# Side-chain swaps in an antibody Fv against a Hymenobacter response regulator receiver protein

The antibody Fv covered a surface formed largely by loops on its target, a response regulator receiver protein from Hymenobacter. This surface mixed arginines and acidic residues with nonpolar patches of proline, leucine and valine. All structures and binding outcomes described here were computed rather than measured.

Target sequence: MLLEDIVTPRLLTCAIIDDDEINRLTLQHCIGLTSSLHLIASLKGGVEGLNFFSLGRRVDVLFLDVEMPDLNGIEMIRLVPEPPEVIFTTAYESFGMEAYELNIADYLVKPFSYGRFQQAVQRAAERLHPALPVKLDLRQ

Starting design: VH: QVQLVQSGAEVKKPGASVKVSCKAFGYTFTGYNIHWVRQAPGQGLEWVGWIWPQSGATNYAQKFQGRVTMTRDTSISTAYMELSRLRSDDTAVYYCARRLGYRYGLDIWGQGTMVTVSS VL: DIQMTQSPSSVSASVGDRVTIACRASESVYDSLNWYQQRPGKAPQLLIYAADYLASGVPSRFSGSGSGTDFTLTINSLQPEDFATYYCQQDQIDPLTFGGGTKLEIK

Here is the predicted structure of the unmutated complex.
Amino acid sequence: MLLEDIVTPRLLTCAIIDDDEINRLTLQHCIGLTSSLHLIASLKGGVEGLNFFSLGRRVDVLFLDVEMPDLNGIEMIRLVPEPPEVIFTTAYESFGMEAYELNIADYLVKPFSYGRFQQAVQRAAERLHPALPVKLDLRQ
Amino acid sequence: QVQLVQSGAEVKKPGASVKVSCKAFGYTFTGYNIHWVRQAPGQGLEWVGWIWPQSGATNYAQKFQGRVTMTRDTSISTAYMELSRLRSDDTAVYYCARRLGYRYGLDIWGQGTMVTVSS
Amino acid sequence: DIQMTQSPSSVSASVGDRVTIACRASESVYDSLNWYQQRPGKAPQLLIYAADYLASGVPSRFSGSGSGTDFTLTINSLQPEDFATYYCQQDQIDPLTFGGGTKLEIK
Repeated sequence: MLLEDIVTPRLLTCAIIDDDEINRLTLQHCIGLTSSLHLIASLKGGVEGLNFFSLGRRVDVLFLDVEMPDLNGIEMIRLVPEPPEVIFTTAYESFGMEAYELNIADYLVKPFSYGRFQQAVQRAAERLHPALPVKLDLRQ
Repeated sequence: QVQLVQSGAEVKKPGASVKVSCKAFGYTFTGYNIHWVRQAPGQGLEWVGWIWPQSGATNYAQKFQGRVTMTRDTSISTAYMELSRLRSDDTAVYYCARRLGYRYGLDIWGQGTMVTVSS
Repeated sequence: DIQMTQSPSSVSASVGDRVTIACRASESVYDSLNWYQQRPGKAPQLLIYAADYLASGVPSRFSGSGSGTDFTLTINSLQPEDFATYYCQQDQIDPLTFGGGTKLEIK
């Protein structure tokens, strides 16, 4: 019996926040190919995203566009109580000090392959079940 | 080491208000939501709401909306729940509890504060 | 609001028995289902989170199962300290809602 055989496969709920319809459809397609994911919401901007979480709705994984005109993804996620595991999506290959402080699961540089998408999801999944006690760490 | 310590029992008359405190020890207070849950004598658990200590954002159960106010003082790692216009059916033990993180439940509970509302 | 229904409301059992407690949600909560143990006069304690993960320090005789709407708490080989009230609770969406409780009594 391998140790990875005790990892419980489970359905992860997710949401998309991206102001670009093509990007949302691309992520919806990738999620649809991924049997371990179930899409709860696909939202068009940072204000709508903040409102979704402020109403007490929860997901395991959030695919979050960094560059949104109403409220950028970094600003938005700082305002979310009990944030999910975040996978940023971005057109840029770098991110600033602020993203390090958020300790996100991964980020996807657009355009991304399905393989890269799967890797990001796996990293988020592994973070969702820490065996550790609550640490003195703002990222959690 | 990690614990939540609540203020002592309160006896109030109908129409009064009560403010219960919940002081956090042994962890970064601003990193986790504080939830409030009550339990009337001999009954089950009822969620009242939560506060996000970093921003002060709150969410309340509908039945308490307009009567409950949750606040915090981050300088002393303390959360507060104030319930106004008390009725006899508000008699309960009021618990604060920390949520361990997203999707991990309420892992640390305060000892409870009995609030008795009687004429 | 998501209604949580526990059954049975009470169960009488002996040390060493296996006990199963059921919890049903009025709509899918996926795996966002927690179990708490409450001893008389004490605060609840987290027992299981995310349907089937044991909270820190919880003995392995406790296990959770289920997803969606139907969930089960199983206690294998009951010990004297297990006689308490057990609550399920969903945390998929606010308001957080609890089951009505299952009181486990010594036979």

Residues are numbered sequentially along each chain, not by an antibody scheme. Binder residues are marked heavy or light.

In the starting model, heavy Trp50 and Trp52 lay against target Pro81, heavy Asn33 and Arg99 met target Glu82, and heavy Tyr102 and Arg103 reached target Arg58 to Asp60. Light CDR-L3 followed the target from Gly56 to Arg58. Light Asp31 and Asp52 paired with target Arg10, while light Tyr30 rested on target Thr13, His38 and Ile40.

## Light Asp94Thr

Light Asp94Thr, in CDR-L3, left predicted affinity about the same. Threonine kept the packing and backbone hydrogen bond with target Gly56 but gave up the salt bridge to target Arg58. The pose shifted, and heavy Tyr102 and Tyr104 each lost a hydrogen bond to the target backbone. Light Asp91 formed its own salt bridge with target Arg58, which may have compensated. The starting sequence remained the working design.

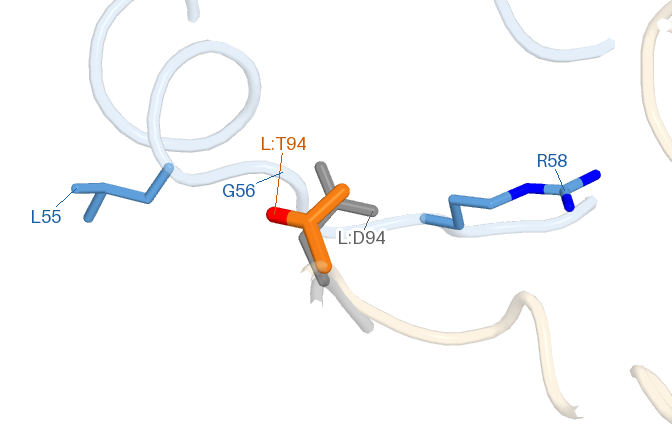
Light Asp94Thr is shown with the old side chain in gray, the new one in orange, and target Leu55, Gly56 and Arg58 in blue. Dashes in these pictures mark polar contacts in a single prediction; the text follows the consensus of the predictions, so the two can differ.

## Heavy Tyr27Trp

The predicted effect of heavy Tyr27Trp was neutral. Neither aromatic residue held a steady contact with the target from this CDR-H1 position. Elsewhere, heavy Trp52 gained packing against target Val80, and heavy Tyr102 lost its hydrogen bond to the backbone of target Arg58. The swap was not retained.

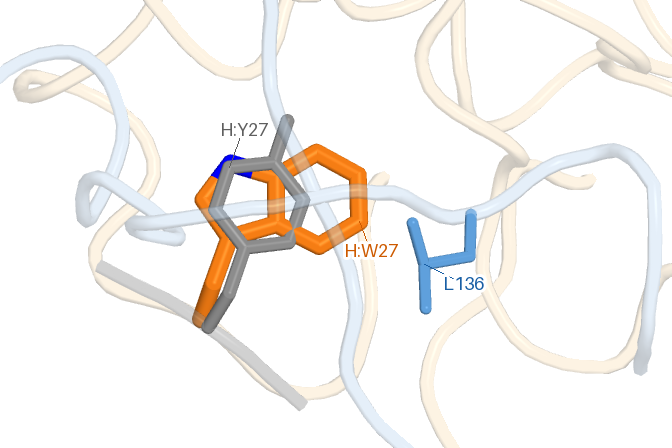
Heavy Tyr27Trp is shown with target Leu136.

## Heavy Trp52Phe

With heavy Trp52Phe, in CDR-H2, the Fv was predicted to bind about as tightly as before. The smaller ring preserved the contact with target Pro81 and also met target Val80, while heavy Gln54 gained a hydrogen bond to the backbone of target Arg78. This nonpolar patch appeared to accept either aromatic side chain. The working design kept tryptophan.

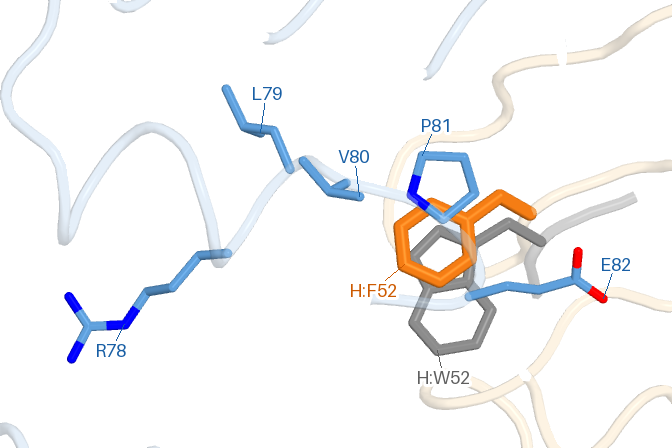
Heavy Trp52Phe is shown with target Arg78 through Glu82.

## Heavy Asn59His

The modelled interface improved greatly with heavy Asn59His, also in CDR-H2. Asparagine had only grazed target Leu55 and Gly56, whereas histidine packed against the leucine. The flat imidazole ring probably offered that nonpolar side chain a broader surface than the small amide had. The gain came even though heavy Tyr102 lost its hydrogen bonds to the backbone of target Arg58 and Val59. This variant became the working design.

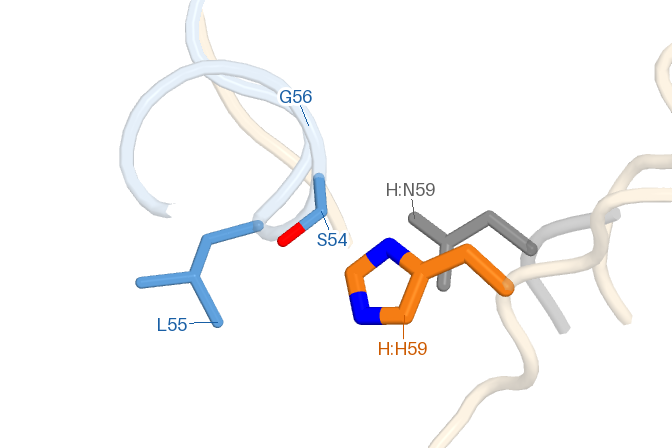
Heavy Asn59His is shown with target Ser54, Leu55 and Gly56.

## Heavy Tyr102Asn

Predicted affinity was higher after heavy Tyr102Asn, in CDR-H3. By this step, the tyrosine was packing against target Arg58 without its earlier hydrogen bonds. Asparagine exchanged that packing for a hydrogen bond to the backbone of target Val59, suggesting that a short polar group fitted here more easily than a bulky ring. Heavy Trp52 also gained contacts with target Leu79 and Val80, which may have contributed. The swap was carried forward.

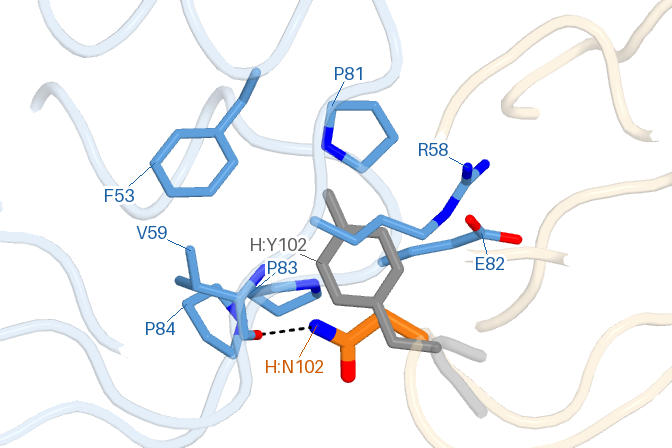
Heavy Tyr102Asn is shown with target residues including Arg58, Val59 and Pro81 through Pro84.

## Heavy Ser55Gln

Heavy Ser55Gln made no appreciable difference to predicted binding. Serine had no stable target contact from this CDR-H2 position, and the longer glutamine only brushed target Arg78 and Leu79. A hydrogen bond also appeared between light Tyr53 and target His129, without evident benefit. Serine stayed.

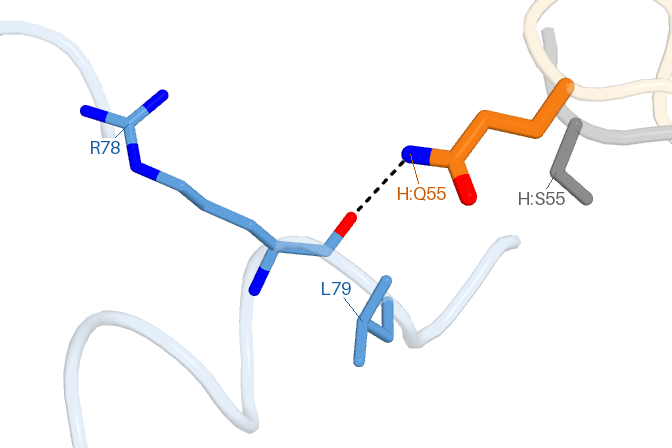
Heavy Ser55Gln is shown with target Arg78 and Leu79.

## Light Leu96Trp

Light Leu96Trp, in CDR-L3, was roughly level with the working design by the score. Leucine had lightly touched target Arg58, while tryptophan made no lasting contact and the pose moved. Target Arg58 lost its packing with heavy Arg99, its hydrogen bond with the light Asp91 backbone and its salt bridge with light Asp94, and it came near the like charge of heavy Arg103.

A new salt bridge from light Asp31 to target Arg58, along with packing of heavy Asn102 against target Pro83, may have offset these changes. The swap was set aside.

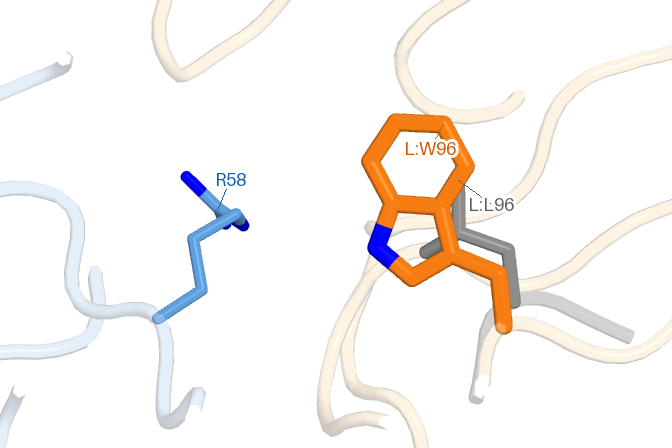
Light Leu96Trp is shown with target Arg58.

## Light Tyr30Leu

The variant carrying light Tyr30Leu, in CDR-L1, was predicted to bind more weakly. Tyrosine had spanned target Thr13, His38 and Ile40 and formed a hydrogen bond with the histidine. Leucine kept only the packing against that histidine, presumably because it lacked the broad ring and its hydroxyl.

The pose also shifted: light Asp31 lost its salt bridge to target Arg10, and heavy Trp52 traded target Leu79 and Val80 for Glu82. Tyrosine was retained.

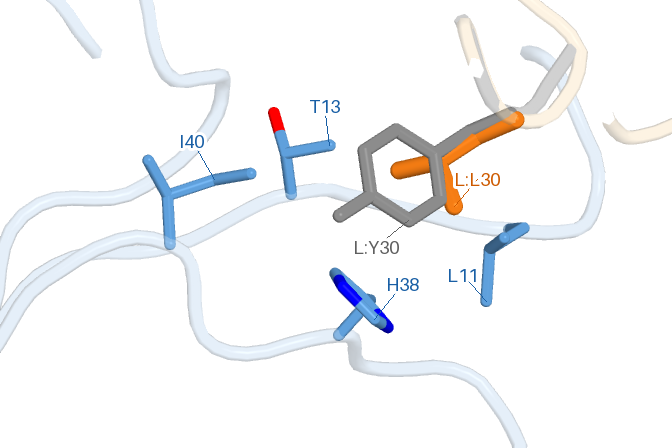
Light Tyr30Leu is shown with target Leu11, Thr13, His38 and Ile40, with the old binder laid onto the new pose.

## Heavy Arg103Lys

Heavy Arg103Lys, in CDR-H3, had a positive predicted effect. The arginine had paired with target Asp60 in the starting model, but in the working design it lay against target Leu128 instead. Lysine packed against target Asp60 and restored the salt bridge. Since both residues are positively charged, the advantage probably came from geometry, with the shorter side chain and compact amino group better placed to meet the carboxylate. Lysine joined the working design.

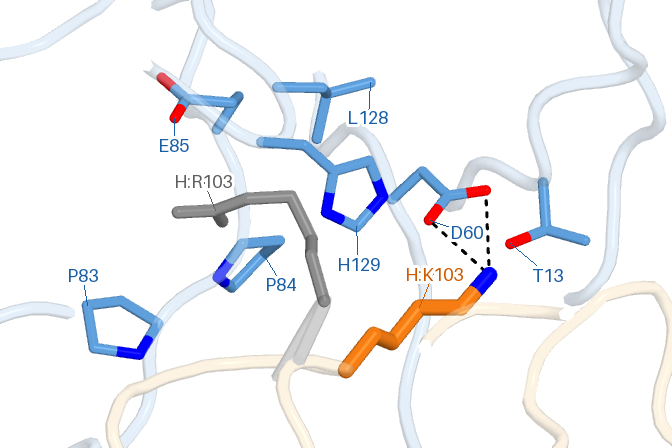
Heavy Arg103Lys is shown with target residues including Asp60, Leu128 and His129.

## Heavy Ser55Gln, repeated

Applied again with heavy Lys103 in place, heavy Ser55Gln left predicted affinity essentially unchanged. This time glutamine formed a hydrogen bond to the backbone of target Arg78, where serine had no steady contact. The cost of ordering and desolvating a flexible side chain may have cancelled the value of that bond. The swap was not adopted.

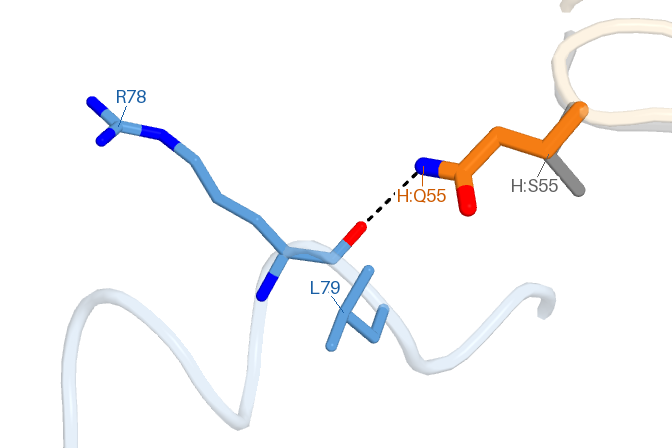
The repeated heavy Ser55Gln swap is shown with target Arg78 and Leu79.

## Light Leu96Tyr

With light Leu96Tyr, the modelled interface deteriorated sharply. Tyrosine replaced the glancing contact of leucine with a hydrogen bond to target Arg58. That arginine, however, lost its packing with heavy Arg99, its bond to the light Asp91 backbone and its salt bridge with light Asp94.

Tryptophan had cost the same contacts without a net penalty, so these losses alone did not explain the result. One possible difference was that no replacement salt bridge formed with tyrosine, although the working design had also changed between the two steps. Leucine stayed.

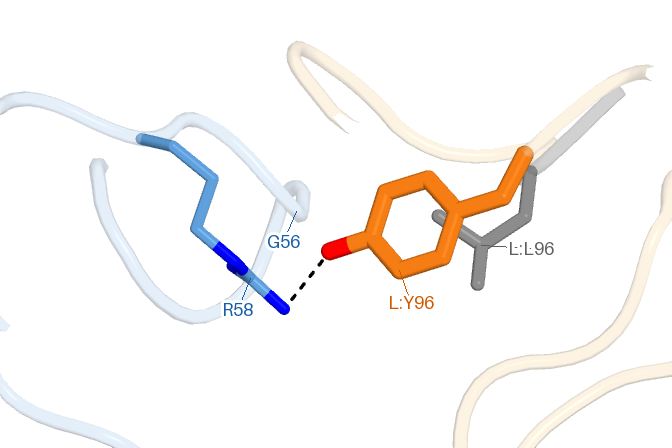
Light Leu96Tyr is shown with target Gly56 and Arg58.

## Heavy His59Asn

Heavy His59Asn, a return to the starting residue, was inferior by the score. Packing against target Leu55 gave way to faint contacts with target Ser54, Leu55 and Gly56. Together with the forward swap, this supported the inference that the ring helped by covering the leucine. Histidine was kept.

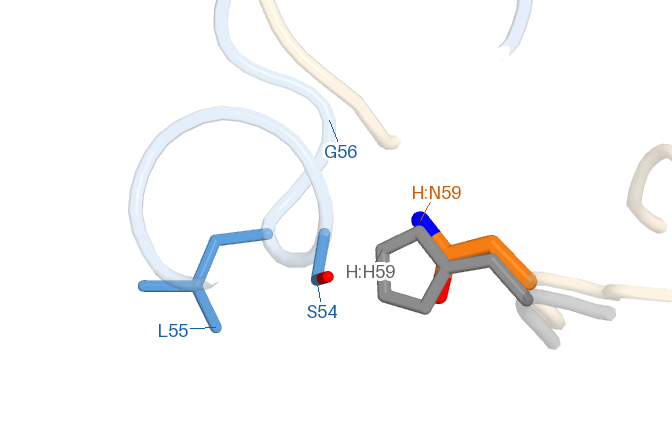
Heavy His59Asn is shown with target Ser54, Leu55 and Gly56.

## Heavy Asn33Asp

Predicted affinity was much lower with heavy Asn33Asp, in CDR-H1. Like asparagine, aspartate packed against target Glu82, and it added a hydrogen bond through its backbone. It also placed a negative charge beside the glutamate, making repulsion the likeliest cause of the decline.

Elsewhere, heavy Trp52 lost target Leu79, heavy Asn102 gained target Pro84, and light Asp91 exchanged its backbone hydrogen bond to target Arg58 for a salt bridge. The working design kept the neutral amide.

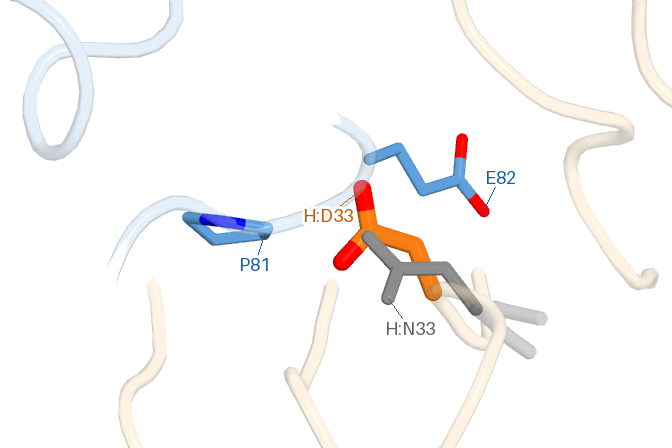
Heavy Asn33Asp is shown with target Pro81 and Glu82.

## Light Tyr49Leu

The framework swap light Tyr49Leu had a strongly negative predicted effect. Tyrosine had rested against target His129 and Leu132, but leucine held neither contact. The pose shifted, and new packing between heavy Asn102 and target Pro83 did not make up the difference. Although it lay outside the CDRs, the tyrosine apparently supplied the reach and flat surface needed to hold this target loop. It was retained.

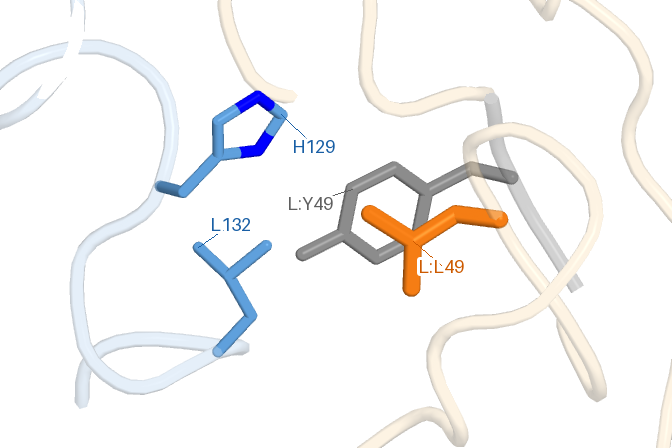
Light Tyr49Leu is shown with target His129 and Leu132.

## Heavy Asn59His + Tyr102Asn + Arg103Lys

The best design overall carried heavy Asn59His + Tyr102Asn + Arg103Lys with an unchanged light chain. It was predicted to bind much more tightly than the starting design, and its interface was modelled with confidence.

Final design: VH: QVQLVQSGAEVKKPGASVKVSCKAFGYTFTGYNIHWVRQAPGQGLEWVGWIWPQSGATHYAQKFQGRVTMTRDTSISTAYMELSRLRSDDTAVYYCARRLGNKYGLDIWGQGTMVTVSS VL: DIQMTQSPSSVSASVGDRVTIACRASESVYDSLNWYQQRPGKAPQLLIYAADYLASGVPSRFSGSGSGTDFTLTINSLQPEDFATYYCQQDQIDPLTFGGGTKLEIK

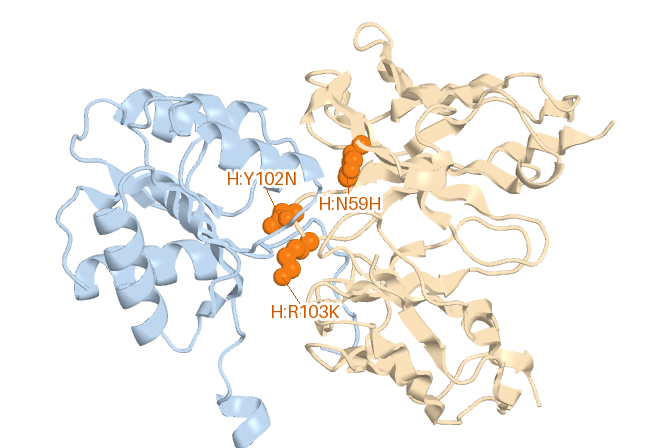
The whole final complex is shown with the target in pale blue, the binder in pale orange and the side chains that differ from the start as orange spheres.

On the heavy chain, the predictions favored histidine at 59 against target Leu55, a short amide at 102 for the backbone of target Val59, and lysine at 103 opposite target Asp60. Aromatic residues at heavy 50 and 52 covered target Pro81, with phenylalanine tolerated at the latter position. Target Glu82 was met by a neutral amide at heavy 33 and a positive charge at heavy 99.

On the light chain, they favored tyrosine at 30 over target Thr13, His38 and Ile40, and at 49 against target His129 and Leu132. The preferred model also paired aspartates at light 31 and 52 with target Arg10, though neither was varied, and held target Gly56 to Arg58 through light residues 91 to 94.

The predictions argued against an acid at heavy 33, leucine at light 30 or 49, and tyrosine at light 96. Larger side chains at heavy 27 and 55 brought no predicted gain, and an added hydrogen bond did not by itself signal a better design.